Engineer: The target is thioredoxin: MAILHITKENFEKEVLQSKEPVVVDFWASWCGPCKALAPILEEVDAELAGTVKVAKINIDEEEELAAQFRVMSIPTLLLFKNGEVVNKSVGLAPKEEVVAFAKF

The starting minibinder is: RKKYKREIKNENKNVSEKFLERLFDLMVEVLEKYGDDVKDPRVEADKSGSIPFKFELDGEYLVIVIKDGNRSPEEIIKELEEKLKEYLQ

Modelled complex:
Amino acid sequence: MAILHITKENFEKEVLQSKEPVVVDFWASWCGPCKALAPILEEVDAELAGTVKVAKINIDEEEELAAQFRVMSIPTLLLFKNGEVVNKSVGLAPKEEVVAFAKF
Amino acid sequence: RKKYKREIKNENKNVSEKFLERLFDLMVEVLEKYGDDVKDPRVEADKSGSIPFKFELDGEYLVIVIKDGNRSPEEIIKELEEKLKEYLQ
Repeated sequence: MAILHITKENFEKEVLQSKEPVVVDFWASWCGPCKALAPILEEVDAELAGTVKVAKINIDEEEELAAQFRVMSIPTLLLFKNGEVVNKSVGLAPKEEVVAFAKF
Repeated sequence: RKKYKREIKNENKNVSEKFLERLFDLMVEVLEKYGDDVKDPRVEADKSGSIPFKFELDGEYLVIVIKDGNRSPEEIIKELEEKLKEYLQ
């Protein structure tokens, strides 16, 4: 599956109401480590297709969503299960750590 | 020393550019109290009445969003400092 671009318009449907766990990456274009994480997330998405969804929120476009979940450091990964945040990872991480994060 | 270009984006009609310039200057003062390396500081006013503060501090990329709330720049910066202190602990 392609990585979802999340806005406040589709957040509830695609993240909160998802039957699969969702890894949500909060990122911004001015953030170097965020850009370095992007190709890692593509690999994770491909590896976990059908088991875990990977989605991204551009905080420059969705500042209220970032504030809602108290994301202050980027990149930040949040793991949603059944509409609840169950795991959080701050900063750039290698693929193996992101896979373990997603399977929490 | 204080060689930061003011990076300000204003999408809120009820907020003046001078207000954001004051917030920017106060933000830099706070950041320099808590870190040795401040990069790319910026302050914005969005359409919702929120004021995102965006910066790199000692290699960490931070966004702290504070609601205007018809408060003075000094009151808003006090909240920014409190949130930053909590984060750094």

Analyst: Every structure and binding outcome discussed here comes from computation, with no experimental measurement behind it.

Engineer: What does I64W do to the binder?

Analyst: Predicted affinity is lower, so the start remains the reference. Binder I64, on strand 4, rests against target M72. With tryptophan there is no reliable placement of the binder, possibly because the ring is too bulky.

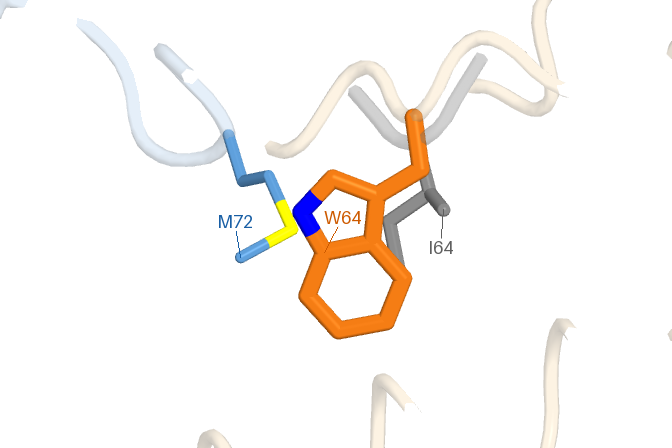
Binder edit I64W is overlaid on the earlier pose near target M72, with the old side chain gray, the new one orange and target residues blue. These views use one predicted model apiece and draw its polar contacts as dashes; the discussion ignores those that don't recur across predictions.

Engineer: And R42I with E44K, on strand 2?

Analyst: Computed binding is about level, and neither edit is kept. Binder E44 sits near the similarly charged target E63, whereas lysine only grazes target D60 and E63. Isoleucine gives up binder R42's contact with target W30, which may offset any relief from repulsion.

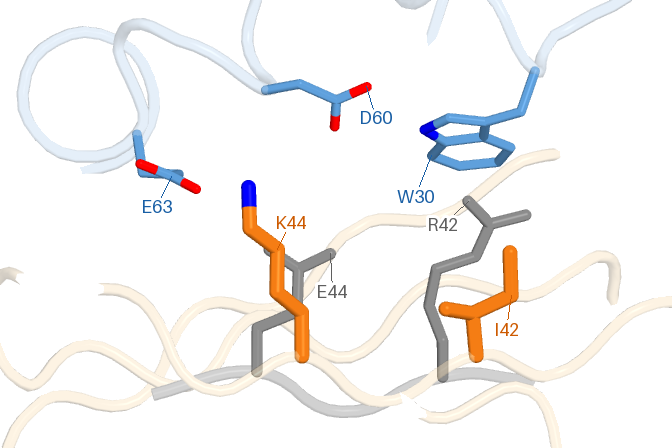
Binder edits E44K and R42I appear with target W30, D60 and E63.

Engineer: How about F55W and Y61L?

Analyst: The modelled interface deteriorates sharply. In the reference, binder Y61 on strand 4 lies against target W30, C31, P33 and I74, pairing backbones with I74, while binder F55 on strand 3 only brushes W30. This design has no dependable pose. Losing the tyrosine ring is a plausible cause, but the edits are not separated.

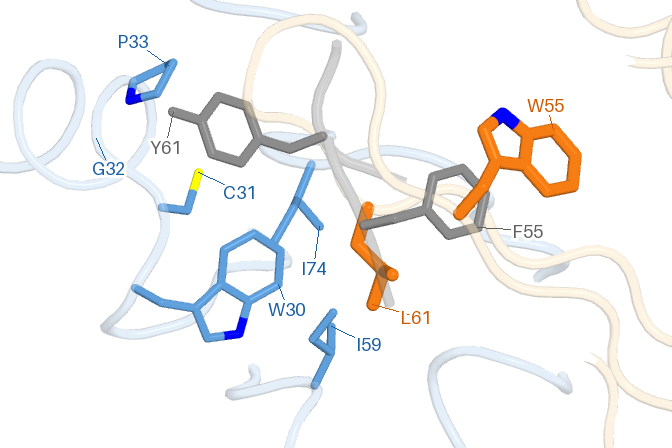
Binder edits Y61L and F55W are shown with target W30, C31, P33 and I74.

Engineer: What about D46Y with F55I?

Analyst: Computed binding goes far down. Tyrosine removes a strand 2 negative charge near target E63, yet the binder no longer settles convincingly, so contacts cannot show which edit is responsible.

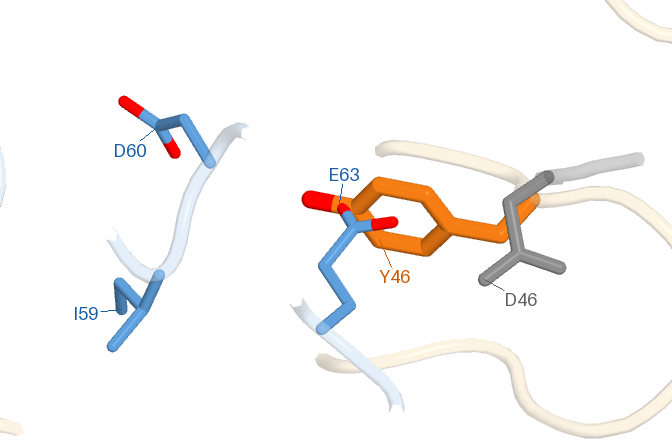
Binder edit D46Y is overlaid on the earlier pose beside target I59, D60 and E63.

Engineer: And D46K with P52R?

Analyst: The modelled interface improves, and this design becomes the reference. Binder K46 removes that same negative charge, though it hardly reaches target E63. On strand 3, binder R52 keeps proline's contact with E63 and adds a salt bridge, while binder K54 loses its own bridge to that residue. Together the edits probably suit this acidic patch better.

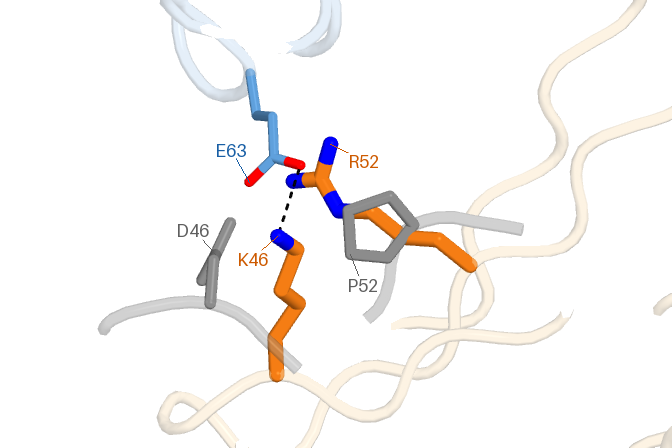
Binder edits P52R and D46K are drawn with target E63.

Engineer: What happens with Y61N and Y87S?

Analyst: They are expected to hurt. Binder N61 preserves the backbone hydrogen bond with target I74 but no longer covers target P33. On helix 2, binder Y87 lies against target M72 and S73, whereas serine just skims M72. Binder I64 also leaves M72, so thinner packing may explain the loss.

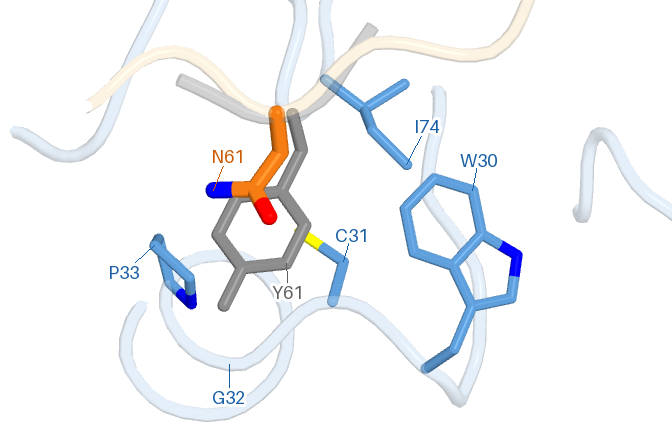
Binder edit Y61N is shown among target W30, C31, P33 and I74.

Engineer: How does E60A fare?

Analyst: Predicted affinity is much lower. Binder E60, on strand 4, touches target S73 and hydrogen-bonds to it. Alanine's side chain cannot make that bond, and no trustworthy pose emerges, suggesting that the glutamate helps anchor the strand.

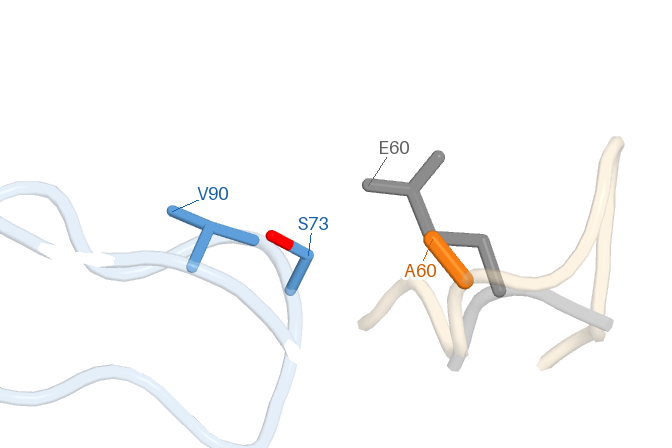
Binder edit E60A appears with target S73 and V90.

Engineer: What does Y87S do alone?

Analyst: Computed binding is essentially unchanged, and the reference stays. Binder S87 still meets target M72, and binder E86 joins it as I64 withdraws. That points to Y61N as the likelier cause of the earlier pair's loss.

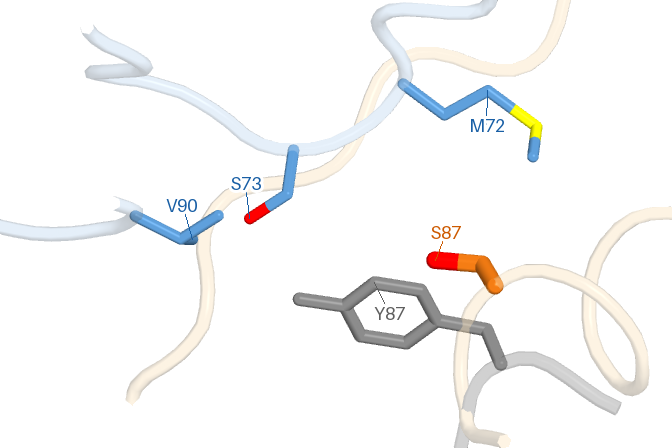
Binder edit Y87S is drawn with target M72, S73 and V90.

Engineer: And R42M with Y87F?

Analyst: Predicted affinity holds roughly steady, so neither carries forward. Binder F87 retains contact with target M72 and S73, and M42 gives up only a faint touch on target W30. Elsewhere, binder R52 trades its salt bridge for a hydrogen bond to the target I59 backbone, and binder E60 and I64 lose packing.

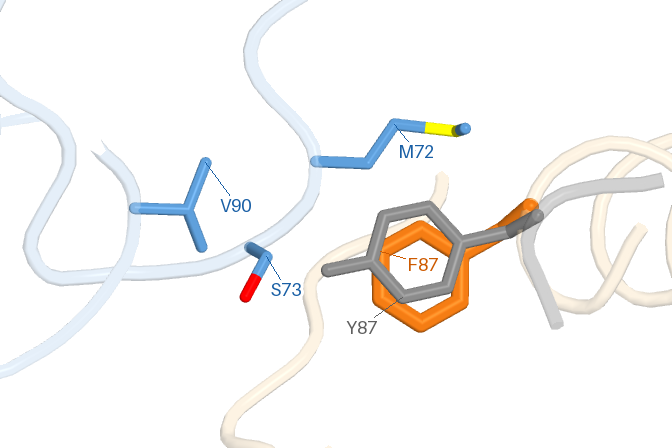
Binder edit Y87F appears beside target M72, S73 and V90.

Engineer: What comes of L62V and K83A?

Analyst: The modelled interface deteriorates. On strand 4, binder residue 62 shifts from target S73 to M72, while residue 83 on helix 2 remains marginal. Binder E60 loses its hold on S73, and I64 on M72. A new salt bridge between binder E86 and target R70 apparently does not compensate.

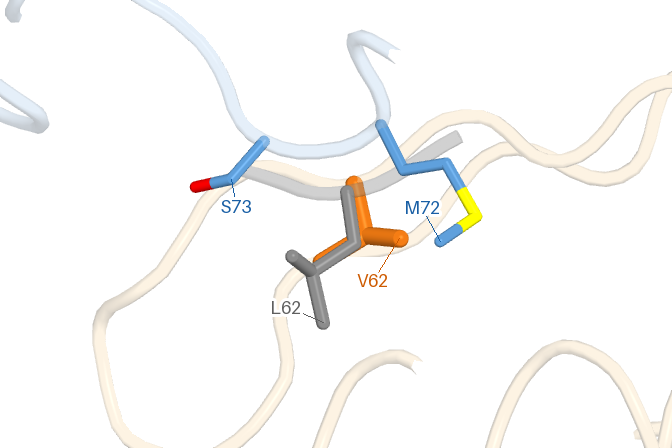
Binder edit L62V is shown with target M72 and S73.

Engineer: How about R52S with L62F?

Analyst: Computed binding goes up, and both edits enter the reference. Binder S52 replaces the salt bridge to target E63 with a hydrogen bond. Binder F62 sits against target S73 as leucine does, and binder K83 now leans on target M72. The ring may fit better, but neither edit can be credited from this pair alone.

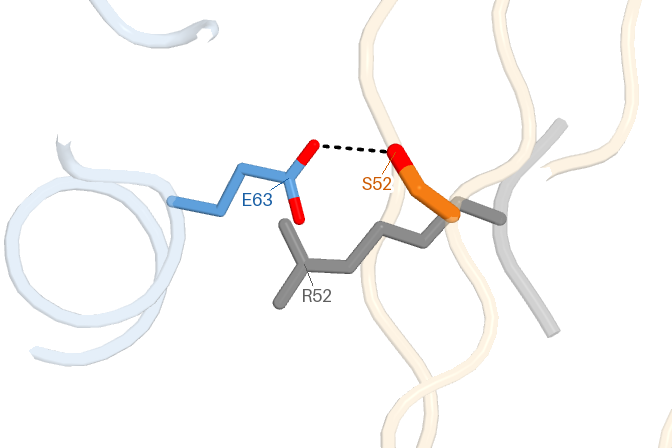
Binder edit R52S is drawn beside target E63.

Engineer: What does E60S do?

Analyst: It is expected to hurt. Binder S60 makes no consistent target contact, and the backbone hydrogen bond from binder Y61 to target S73 disappears too. Serine is polar but, like alanine, probably too short to replace glutamate.

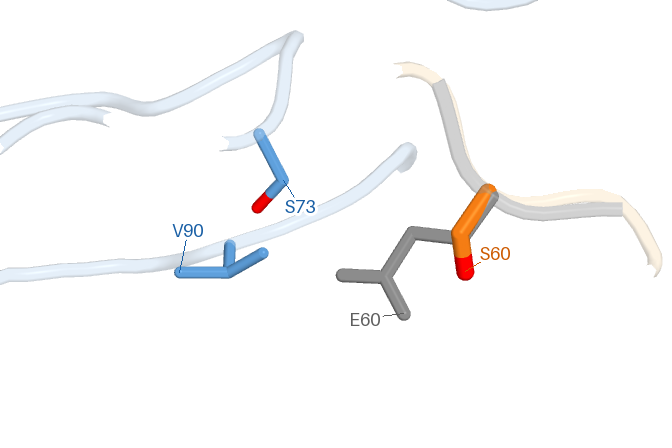
Binder edit E60S is shown with target S73 and V90.

Engineer: And V63M, on strand 4?

Analyst: Predicted affinity is higher, making this the reference. Binder M63 keeps valine's contacts with target W30 and I59 and its backbone pairing with target M72, and also reaches target E63. The longer, flexible side chain seems to fill this surface more fully.

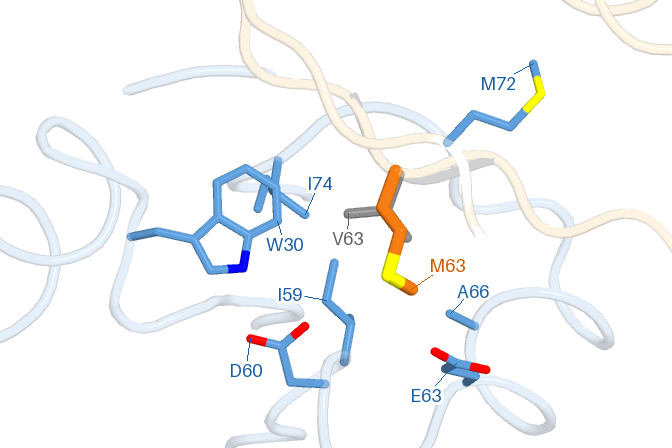
Binder edit V63M appears among target W30, I59, E63 and M72.

Engineer: What about K54Y with Y87F?

Analyst: Computed binding drops steeply. On strand 3, binder Y54 still meets target W30 and hydrogen-bonds to target E63, but lysine's salt bridge to target D60 is gone. Binder R42 and M63 come off W30, and F87 lacks the hydrogen bond that Y87 now makes to target S73. Since Y87F is tolerated in an earlier pair, K54Y is the stronger suspect, though the backgrounds differ.

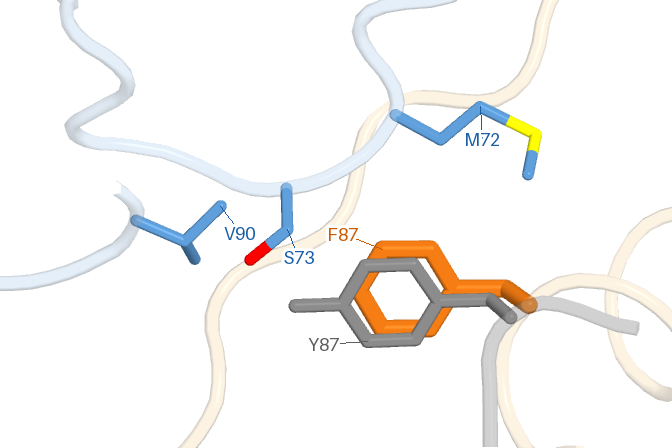
Binder edit Y87F is pictured with target M72, S73 and V90.

Engineer: How do R42W and F62Y fare?

Analyst: The modelled interface deteriorates badly. Binder W42 fails to maintain arginine's contact with target W30. Binder Y62 stays against target S73, but binder E60 loses both its packing and its hydrogen bond there. Either disruption could matter.

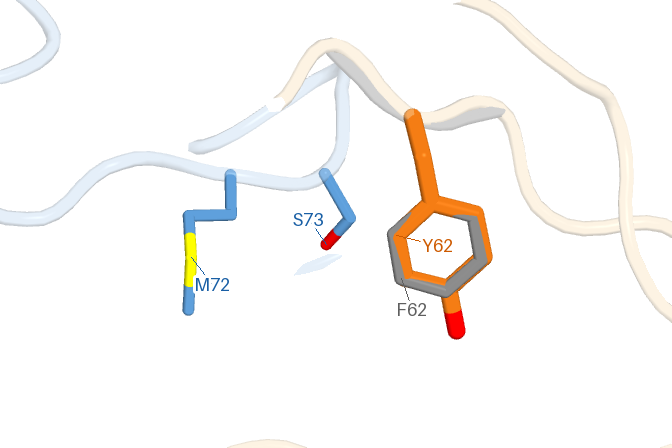
Binder edit F62Y is drawn with target M72 and S73.

Engineer: What happens with S52R?

Analyst: Predicted affinity is much higher, and this becomes the reference. In the preceding reference, binder S52 scarcely reaches target E63. Arginine forms salt bridges with both target D60 and E63 and hydrogen-bonds to the D60 backbone. Binder S50 gains a hydrogen bond to E63, although binder K46 and M63 lose their packing there. A long, positive side chain seems well matched to these acids, which suggests that L62F drives the earlier paired gain.

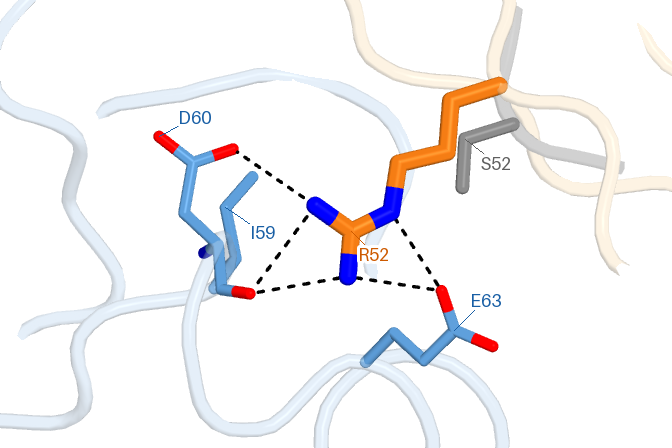
Binder edit S52R is shown with target I59, D60 and E63.

Engineer: And R52Y?

Analyst: It is expected to hurt greatly. Binder Y52 touches and hydrogen-bonds to target E63, but loses the salt bridges and the hold on target D60. Binder S50 and V65 also disengage from E63. Size and hydrogen bonding apparently cannot stand in for arginine's charge and reach.

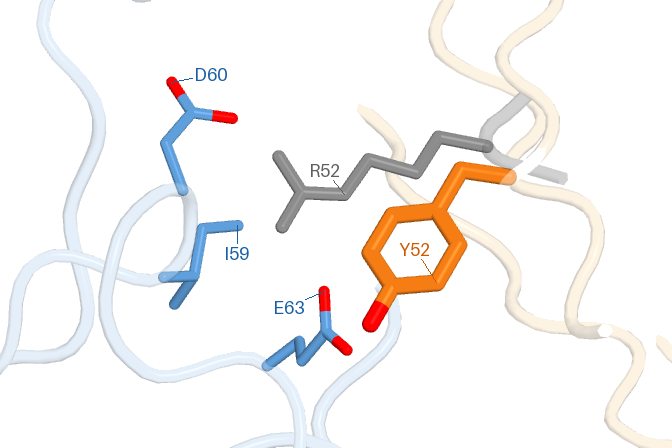
Binder edit R52Y appears with target I59, D60 and E63.

Engineer: Which design is best overall?

Analyst: The one carrying D46K, P52R, L62F and V63M, whose predicted affinity is far above the start's: RKKYKREIKNENKNVSEKFLERLFDLMVEVLEKYGDDVKDPRVEAKKSGSIRFKFELDGEYFMIVIKDGNRSPEEIIKELEEKLKEYLQ

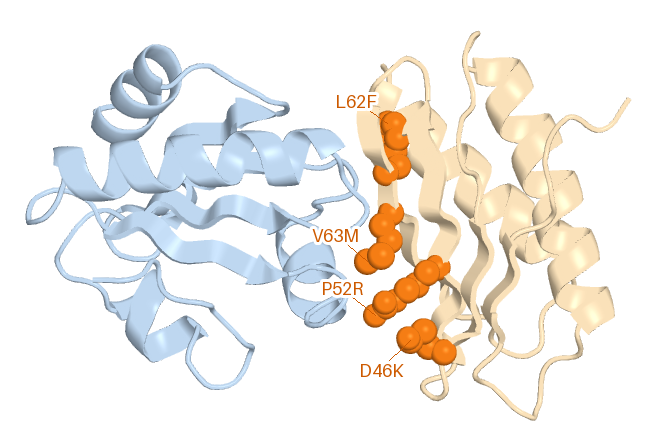
The whole final complex shows the target in pale blue and the binder in pale orange, with side chains that differ from the start as orange spheres.

Engineer: What does this target want from a binder?

Analyst: The predictions favor a strand whose backbone pairs with target I74 and M72, here through binder positions 61 and 63. Along that strand, they prefer glutamate at 60 to reach target S73, tyrosine at 61 to cover target W30, C31 and P33, and methionine at 63 against target W30 and I59. Isoleucine suits binder position 64, and phenylalanine probably suits 62.

At target D60 and E63, they favor positive partners: most clearly arginine at binder position 52, and probably lysine at 54. Binder position 87 is more forgiving.

They disfavor short side chains at binder position 60, tryptophan at 64, and serine or tyrosine in place of R52. Replacing binder Y61, K54 or F55, or putting valine or tyrosine at 62, also looks risky, although that evidence comes only from paired edits.